# Substitutions in an antibody Fv against a DUF1652 domain-containing protein

The starting design is an antibody Fv directed at a DUF1652 domain-containing protein, of which the sequence here may be one domain. All structures and binding outcomes are computed, not measured.

Target: MFPLLQLCQIVESGFYPLSCTCTVNPDGSLRVTIIDPESGRVKLLITGVSTATLTSVRETANFIGELRTELKAGRRAFAG

Starting design: VH: QVQLQESGPGLVKPSETLSLTCTVSGFPINDYLWHWVRQAPGKGLEWLGVIYGKIYTNYNTPFTSRLTISVDTSKNQFSLKLSSVTAADTAVYYCARGGGKTLVHWGQGTLVTVSS VL: EIVLTQSPDFQSVTPKEKVTITCRASQSVGKHLHWYQQKPDQSPKLLIKHISQLMSGIPSRFSGSGSGTDFTLTINSLEAEDAATYYCQQYNGNTITFGQGTKLEIK

Structure prediction before any mutation:
Amino acid sequence: MFPLLQLCQIVESGFYPLSCTCTVNPDGSLRVTIIDPESGRVKLLITGVSTATLTSVRETANFIGELRTELKAGRRAFAG
Amino acid sequence: QVQLQESGPGLVKPSETLSLTCTVSGFPINDYLWHWVRQAPGKGLEWLGVIYGKIYTNYNTPFTSRLTISVDTSKNQFSLKLSSVTAADTAVYYCARGGGKTLVHWGQGTLVTVSS
Amino acid sequence: EIVLTQSPDFQSVTPKEKVTITCRASQSVGKHLHWYQQKPDQSPKLLIKHISQLMSGIPSRFSGSGSGTDFTLTINSLEAEDAATYYCQQYNGNTITFGQGTKLEIK
């Protein structure tokens, strides 16, 4: 089982050169915030991410890959 | 050039709702994190909460039952409503633009007095 | 909640002296410790982010240091315009907290 601190550190490392902050919410879910470090502009913010499936290095890498795909496709998180 | 400007009534009666608006120029409202901070006269800074678009809000724990922060994209504004106010809510209220983990640009602040 | 305790609360200092302000966190805040200056009747201004990174336009007489729970803001050779209240701020979780402030006055 992944410690939540280690999980957040892994997620935070996945988005260079963008700045990523991974925070654990009170209910144990994650908030991931990705910003342009120069301007502070938010590139992607996702909250309420379940950790139930983030139990291995491979699953965490898949999650990072999914977020990278969302970033490359453009900002879609505010679909309404 | 002014980037953030607070506006709203300077006097609010006890038990009523304090309502403030921050008008932002030069920064699209949905692209940044936005904060409210207050400062009671002669006291320190107290963070109230943060908003990002219509996706995310978070409030400081003492305020979770009374505080609502919202955005108005068409006017490039974000707003604060604080219900059931008392004299303890008398303060200068600041809006601020987030820089990730910091508050990089602050409005001038507006004094709100809660008095009968 | 992470509590930030600043020391001293108030200090009267002579120009050109070195000033040290401390900020102690109730638990580790990592790199997420920042410093603000608030001059009388003005809004706060971000001086230093992430412990030691001076913001653009901030004089080099300001510096920050520390790690874990213990942090220091230093002003080398204080100038008259540095009379202000200084706040530390953390954001190592879901909420922001500020220290109670340190007021500097010039003799």

Numbering runs sequentially along each chain, not by an antibody scheme. Binder residues carry VH or VL, and all others belong to the target.

VH makes most of the initial contact. On one target loop, VH D31 forms a salt bridge with R41 and a backbone hydrogen bond with V42, VH Y32 lies against G40 and R41, and VH R97 hydrogen-bonds to the S39 backbone. VH Y52 covers V42 and L45, VH Y56 meets L45 and hydrogen-bonds to R31, VH I55 touches A77, and VH K101 rests on T21. VL N94 adds a hydrogen bond to the V24 backbone.

## Trial 1: VH G99Y/VL G30R

VH G99 in CDR-H3 only grazes I35, and VL G30 in CDR-L1 has no lasting contact. The short version for this pair: likely much better binding, and it becomes the current lead.

VH Y99 lies along P37 to G40 and hydrogen-bonds to the E38 and S39 backbone. VL R30 reaches the target helix, touching L5 and forming a salt bridge with E12, while VH L33 gains contact with V42. Both new side chains plausibly fill space the glycines left empty, but their contributions cannot be separated here.

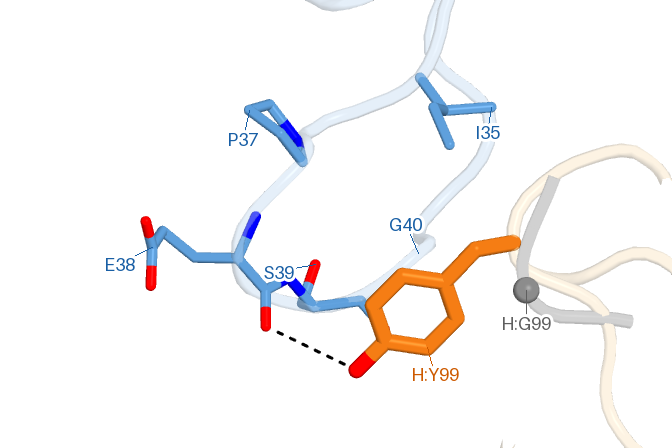
VH G99Y beside I35 and P37 to G40, with the old side chain gray, the new one orange and target residues blue. Only one of the repeated predictions is pictured each time, with dashes for its possible hydrogen bonds; the text counts only contacts that most of the models share.

## Trial 2: VL Y91D

VL Y91 in CDR-L3 rests against T21. Relative to the current lead, aspartate makes the predicted interaction stronger, and it is carried forward.

VL D91 only brushes T21 and T23, but VL H32 now meets T21 and VL N94 meets P26. Removing the bulky ring may let these neighbours settle closer.

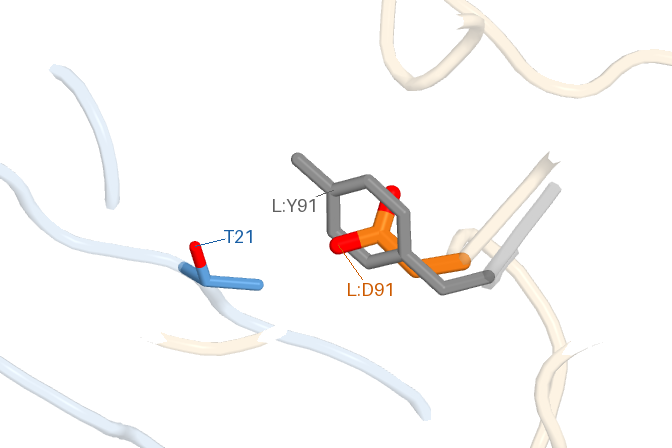
VL Y91D beside target T21.

## Trial 3: VH I55R

VH I55 in CDR-H2 touches A77. With arginine, expected affinity is essentially unaltered, and the current lead stays.

VH R55 finds no consistent partner, which suggests the A77 contact is worth little.

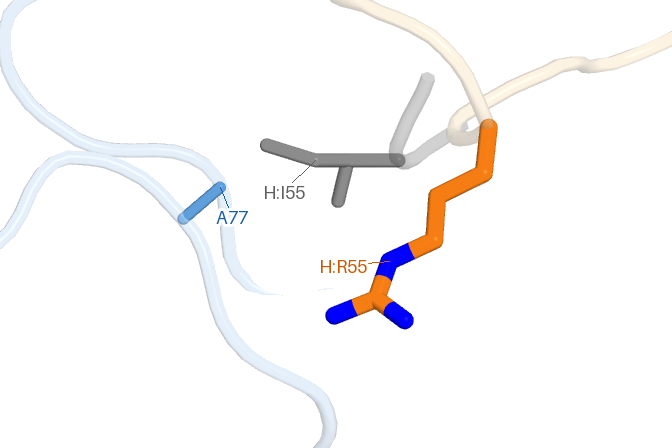
VH I55R beside target A77.

## Trial 4: VH I55R/VL N94H

VH I55 still touches A77, while VL N94 in CDR-L3 now contacts P26 and hydrogen-bonds to R31. In short, binding is likely better, and both substitutions join the current lead.

VL H94 keeps the asparagine's contacts and VH R55 lies against F78. The VH N30 backbone gains a hydrogen bond to R76, and VH Y56 loses contact with T47. Since VH I55R alone was neutral, the gain probably comes from the histidine or from the combination.

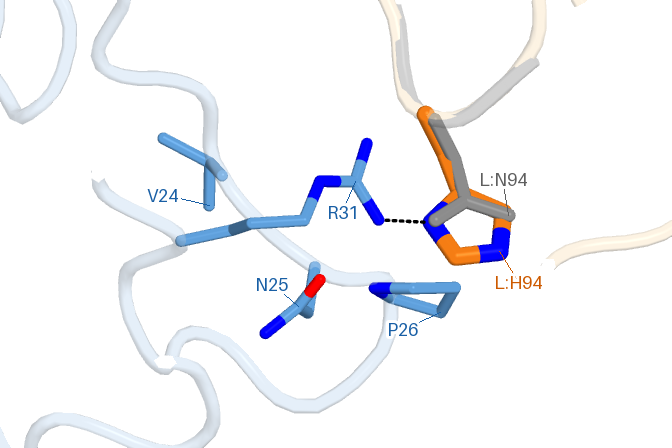
VL N94H with target V24, N25, P26 and R31.

## Trial 5: VL L54S

VL L54 in CDR-L2 sits clear of the target. Serine makes the modelled interaction neither stronger nor weaker and is not kept.

VL S54 is also out of contact. Hydrogen bonds from VH N30 and VH Y52 to R76 disappear at no evident cost, so they seem dispensable.

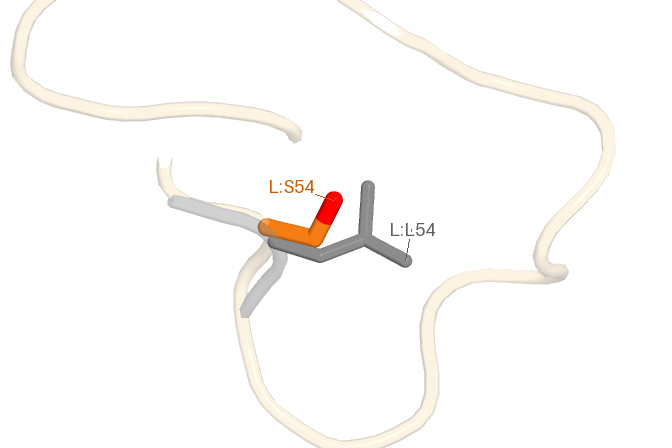
VL L54S, with no target residue near enough to draw.

## Trial 6: VL R30M/H94W

VL R30 touches L5, pairs with E12 and hydrogen-bonds to the C22 backbone, while VL H94 engages P26 and R31. Predicted affinity is compromised, so the current lead stands.

VL M30 lies against L5 and Q9, and VL W94 against P26, but the polar bonds of both positions are gone. VH Y56 also leaves R31 and touches A77. Nonpolar contact apparently does not make up for those losses.

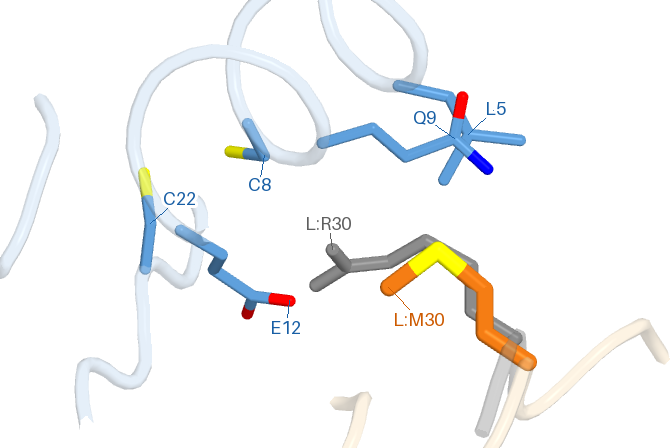
VL R30M with target L5, C8, Q9, E12 and C22.

## Trial 7: VL G93V/H94M

VL G93 skims T23 and R31, next to VL H94 with its hold on P26 and R31. The short version: likely worse binding, and the pair is dropped.

VL V93 makes only glancing contact, and VL M94 meets N25 and P26 without bonding to R31. VH Y56 loses R31 too. Leaving that arginine without these partners may explain the decline, though either substitution could be responsible.

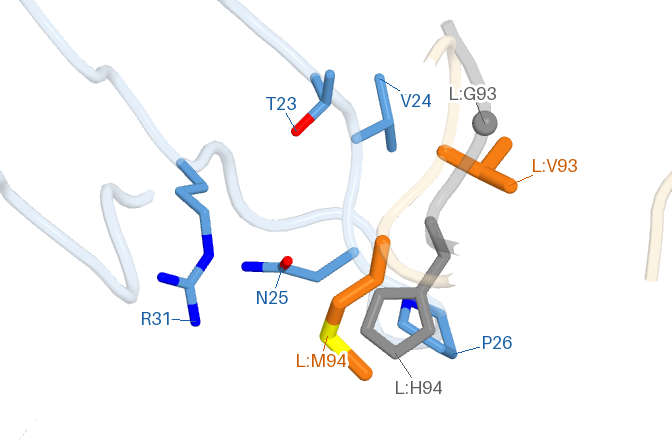
VL G93V/H94M with target T23 to P26 and R31.

## Trial 8: VH K54S

VH K54 in CDR-H2 has no regular partner on the target. Against the current lead, serine leaves the computed interaction about as strong and is not adopted.

VH S54 makes no contact either, consistent with a peripheral position. VH Y56 gains T47 and VL H32 loses T21, with no net effect.

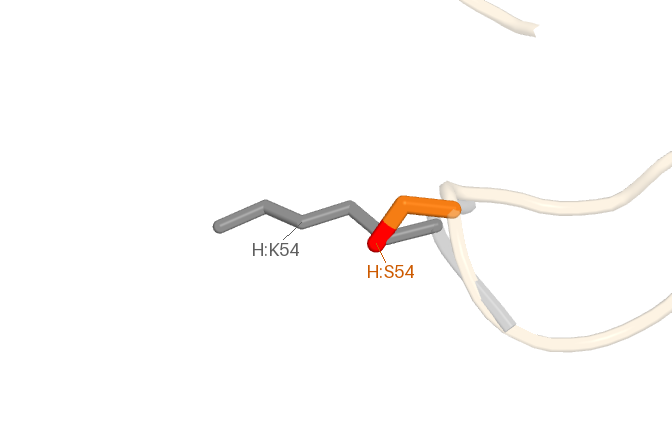
VH K54S, with no target residue within drawing range.

## Trial 9: VH Y99N/VL H94E

VH Y99 spans P37 to G40, and VL H94 contacts P26 and R31. Expected affinity is severely compromised, and neither substitution is kept.

VH N99 touches G40 and bonds to the P37 backbone, giving up E38 and S39. VL E94 retains only P26, and the VH Y56 bond to R31 and the hydrogen bonds to R76 vanish. Reduced loop coverage and the losses at R31 could both contribute. Despite its opposite charge, the glutamate forms no salt bridge with R31.

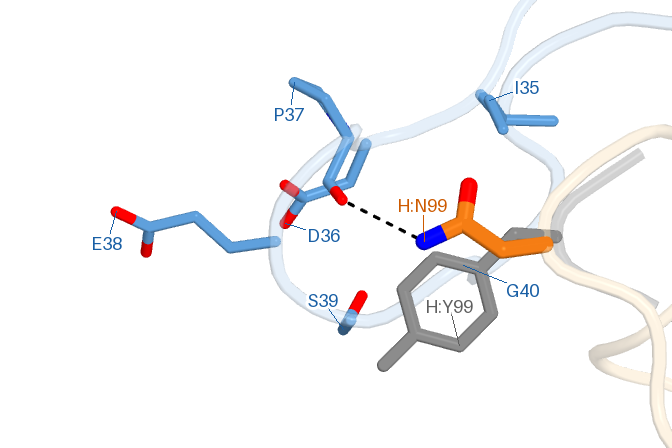
VH Y99N with target I35 to G40.

## Trial 10: VL H32N/H94Q

VL H32 in CDR-L1 hydrogen-bonds to E12 and rests on T21, while VL H94 meets P26 and R31. The pair makes the predicted interaction much weaker than the current lead's and is discarded.

VL N32 falls out of contact, and VL Q94 keeps P26 but bonds to N25 in place of R31. VL R30 also loses its bond to C22. Polarity alone seems insufficient here, perhaps because the amides differ from histidine in reach and shape.

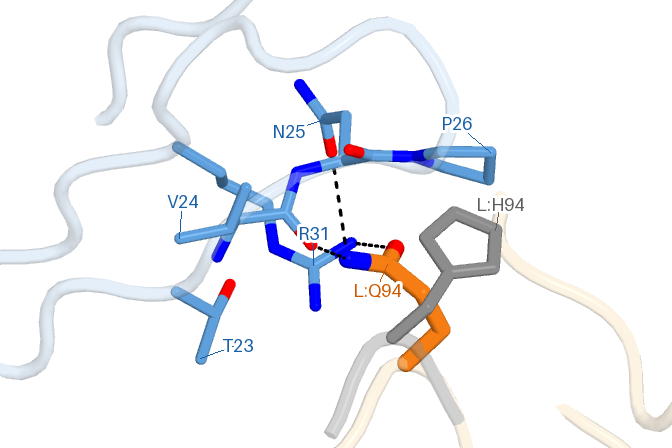
VL H94Q with target T23 to P26 and R31.

## Trial 11: VL S28T

VL S28 in CDR-L1 just reaches L5. In brief, there is likely no change in binding, and serine stays.

VL T28 touches L5 just as lightly, so the added methyl group appears to do little. The VH N30 bond to R76 again goes without penalty.

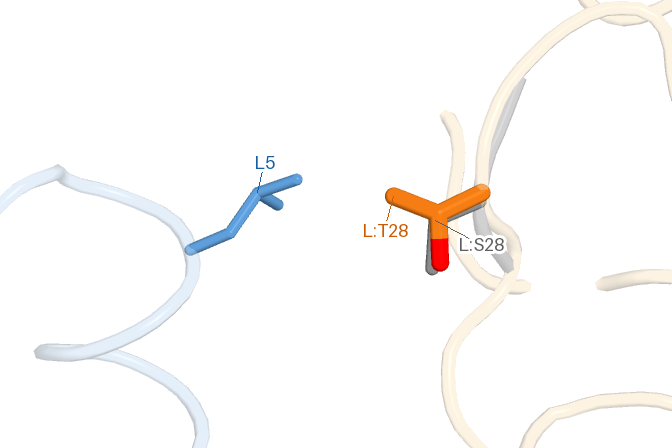
VL S28T beside target L5.

## Trial 12: VL R30S/H94G

VL R30 engages L5, E12 and C22, and VL H94 engages P26 and R31. Modelled affinity is heavily compromised, leaving the current lead in place.

VL S30 only grazes Q9, and VL G94 skims T23 and V24. VH Y56 trades R31 for A77. These small residues probably cannot span the gap to E12 or R31.

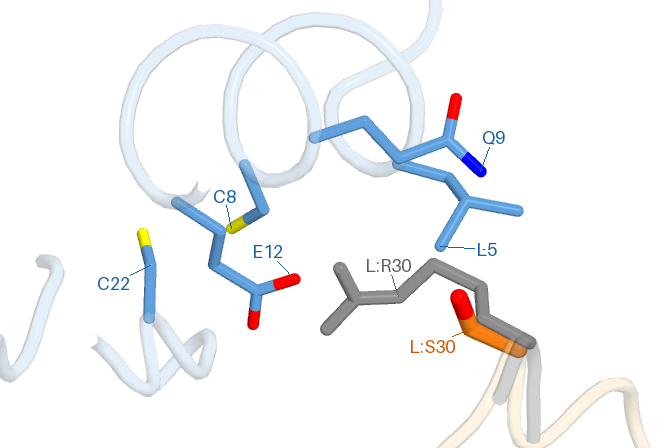
VL R30S with target L5, C8, Q9, E12 and C22.

## Trial 13: VL R30S/H94N

VL R30, the partner of E12, again becomes serine, while VL H94, the partner of R31, reverts to the starting asparagine. The short version: likely much worse binding, so the pair is not kept.

VL S30 lacks the salt bridge, VL N94 merely brushes V24 to P26, and VH Y56 lets go of R31. Asparagine bonded to R31 in an earlier lead containing VL R30, so that arginine may help position CDR-L3.

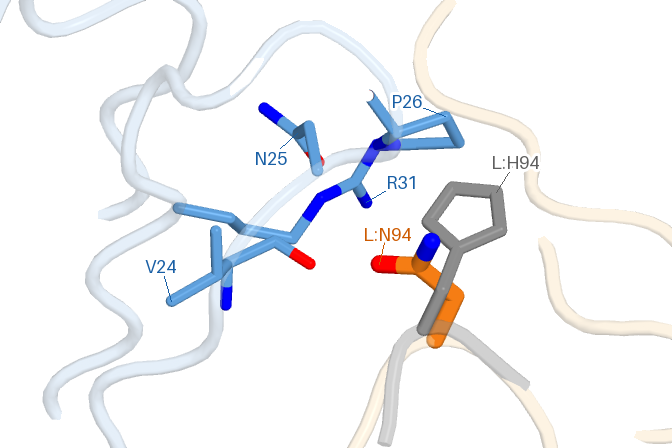
VL H94N with target V24, N25, P26 and R31.

## Trial 14: VL S28W

VL S28 has only faint contact with L5. Relative to the current lead, tryptophan makes the predicted interaction neither stronger nor weaker, and it is not carried forward.

VL W28 spreads over L5, Q6 and Q9 on the helix. The contacts do not explain why this added surface brings no gain.

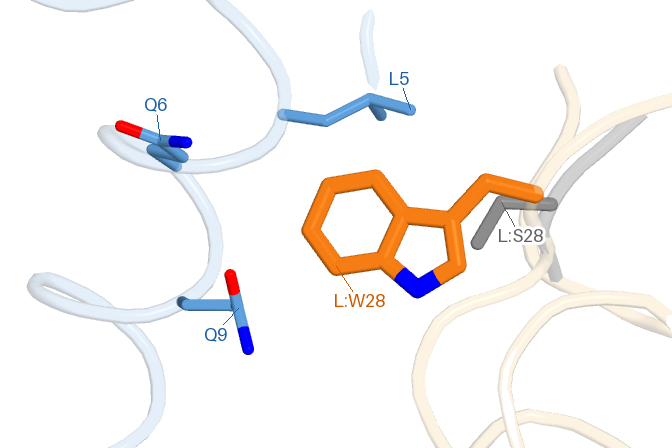
VL S28W with target L5, Q6 and Q9.

## Trial 15: VH Y56V/VL R30M

VH Y56 in CDR-H2 hydrogen-bonds to R31 and lies against it, L45 and F78. VL R30 holds L5, E12 and C22. Computed affinity is severely compromised, and the current lead stays.

VH V56 keeps only L45, VL M30 touches L5 and Q9 without a salt bridge, and VL H94 loses its backbone bond to R31. The drop exceeds that of VL R30M/H94W, hinting that the tyrosine matters, although it is not changed alone.

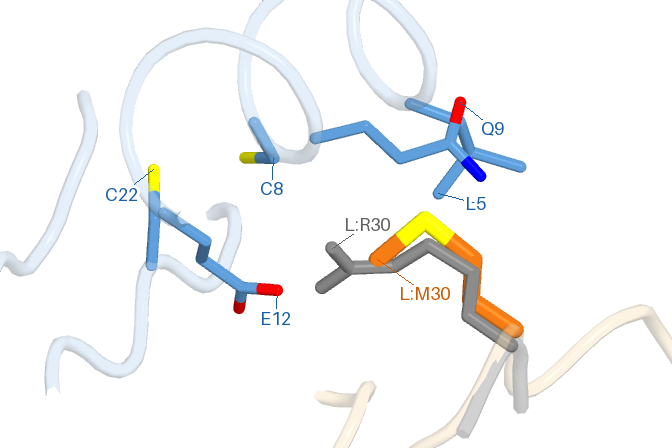
VL R30M near target L5, C8, Q9, E12 and C22.

## Trial 16: VH R97Y/G98N

In CDR-H3, VH R97 bonds to the S39 backbone and VH G98 lightly meets G40. In short, binding is likely much worse, and both substitutions are dropped.

VH Y97 preserves the S39 bond and VH N98 grazes I35 and G40, but VH Y99 loses its own bond to S39. The contact changes seem too modest for so large a decline, which might reflect an altered CDR-H3 shape.

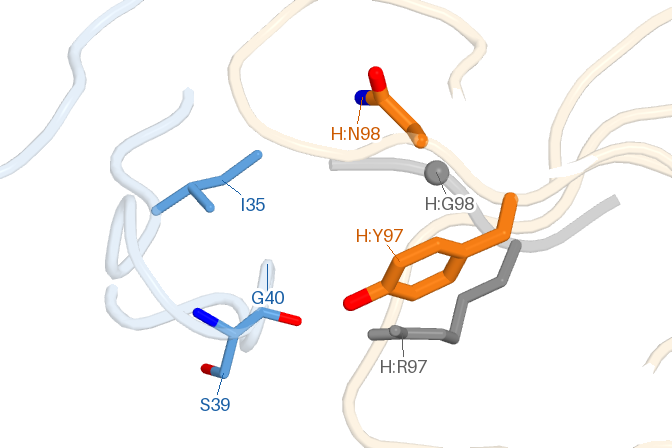
VH R97Y/G98N with target I35, S39 and G40.

## Trial 17: VH D31W/VL R30L

VH D31 in CDR-H1 forms salt bridges with R41 and R76, as VL R30 does with E12. The pair makes the modelled interaction weaker than the current lead's and is not adopted.

VH W31 still touches R41 and keeps the backbone bond to V42, while VL L30 rests on L5 and Q9. Lost charge pairing is the likely cost, though its division between the sites is unknown.

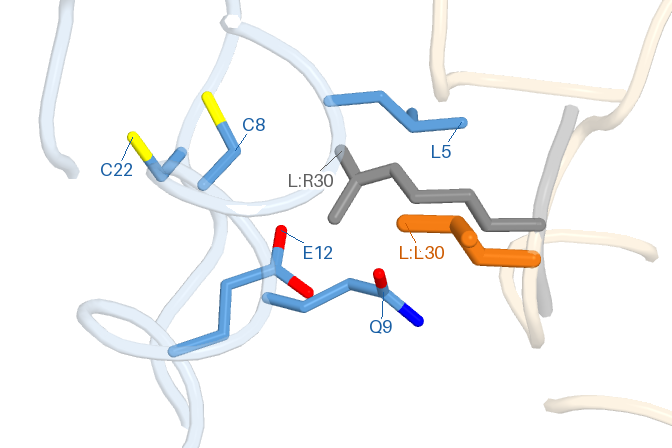
VL R30L with target L5, C8, Q9, E12 and C22.

## Trial 18: VL H94G

VL H94 sits against P26 and bonds to R31 through both backbone and side chain. With glycine, expected affinity is compromised, so histidine stays.

VL G94 makes no lasting contact, and VH Y56 no longer lies against R31. This single substitution shows that the histidine contributes in the model, perhaps partly by holding R31 against the tyrosine. The larger drop with VL R30S/H94G implies that VL R30 contributes as well.

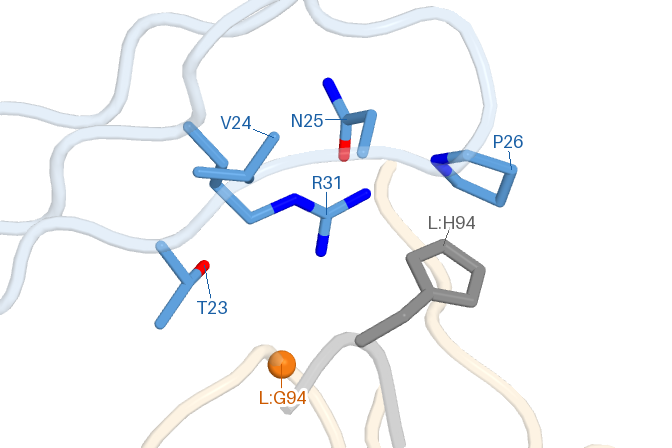
VL H94G with target T23 to P26 and R31.

## The design with VH I55R/G99Y and VL G30R/Y91D/N94H

The best design overall comes from trial 4. Its interface is confidently modelled, and it is predicted to bind far better than the start.

Final design: VH: QVQLQESGPGLVKPSETLSLTCTVSGFPINDYLWHWVRQAPGKGLEWLGVIYGKRYTNYNTPFTSRLTISVDTSKNQFSLKLSSVTAADTAVYYCARGYGKTLVHWGQGTLVTVSS VL: EIVLTQSPDFQSVTPKEKVTITCRASQSVRKHLHWYQQKPDQSPKLLIKHISQLMSGIPSRFSGSGSGTDFTLTINSLEAEDAATYYCQQDNGHTITFGQGTKLEIK

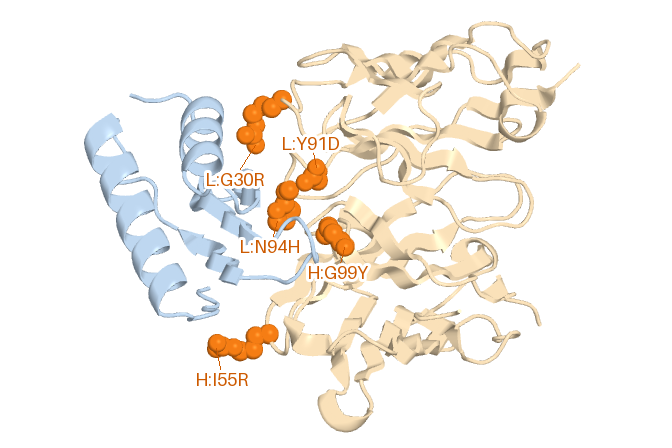
The whole final complex, with the target pale blue, the binder pale orange and side chains that differ from the start as orange spheres.

## What this target wants

The predictions favor specific polar partners backed by close packing. At the helix, they favor arginine at VL 30 to pair with E12, with VL H32 alongside. Around R31 and P26, they favor histidine at VL 94 and tyrosine at VH 56. Along the P37 to V42 loop, they favor tyrosine at VH 99, an unchanged VH R97 and VH G98, and an acidic VH 31 facing R41. Apart from VL 30 and VL 94, these preferences rest on paired substitutions. At VL 91, aspartate is preferred to the bulkier tyrosine.

The substitutions tried at VL 28, VL 54 and VH 54 offer no predicted gain, and the hydrogen bonds to R76 appear optional. The predictions argue most against trading salt bridges for hydrophobic contact, shortening the side chains that reach E12 and R31, and making changes that pull VH Y56 away from R31.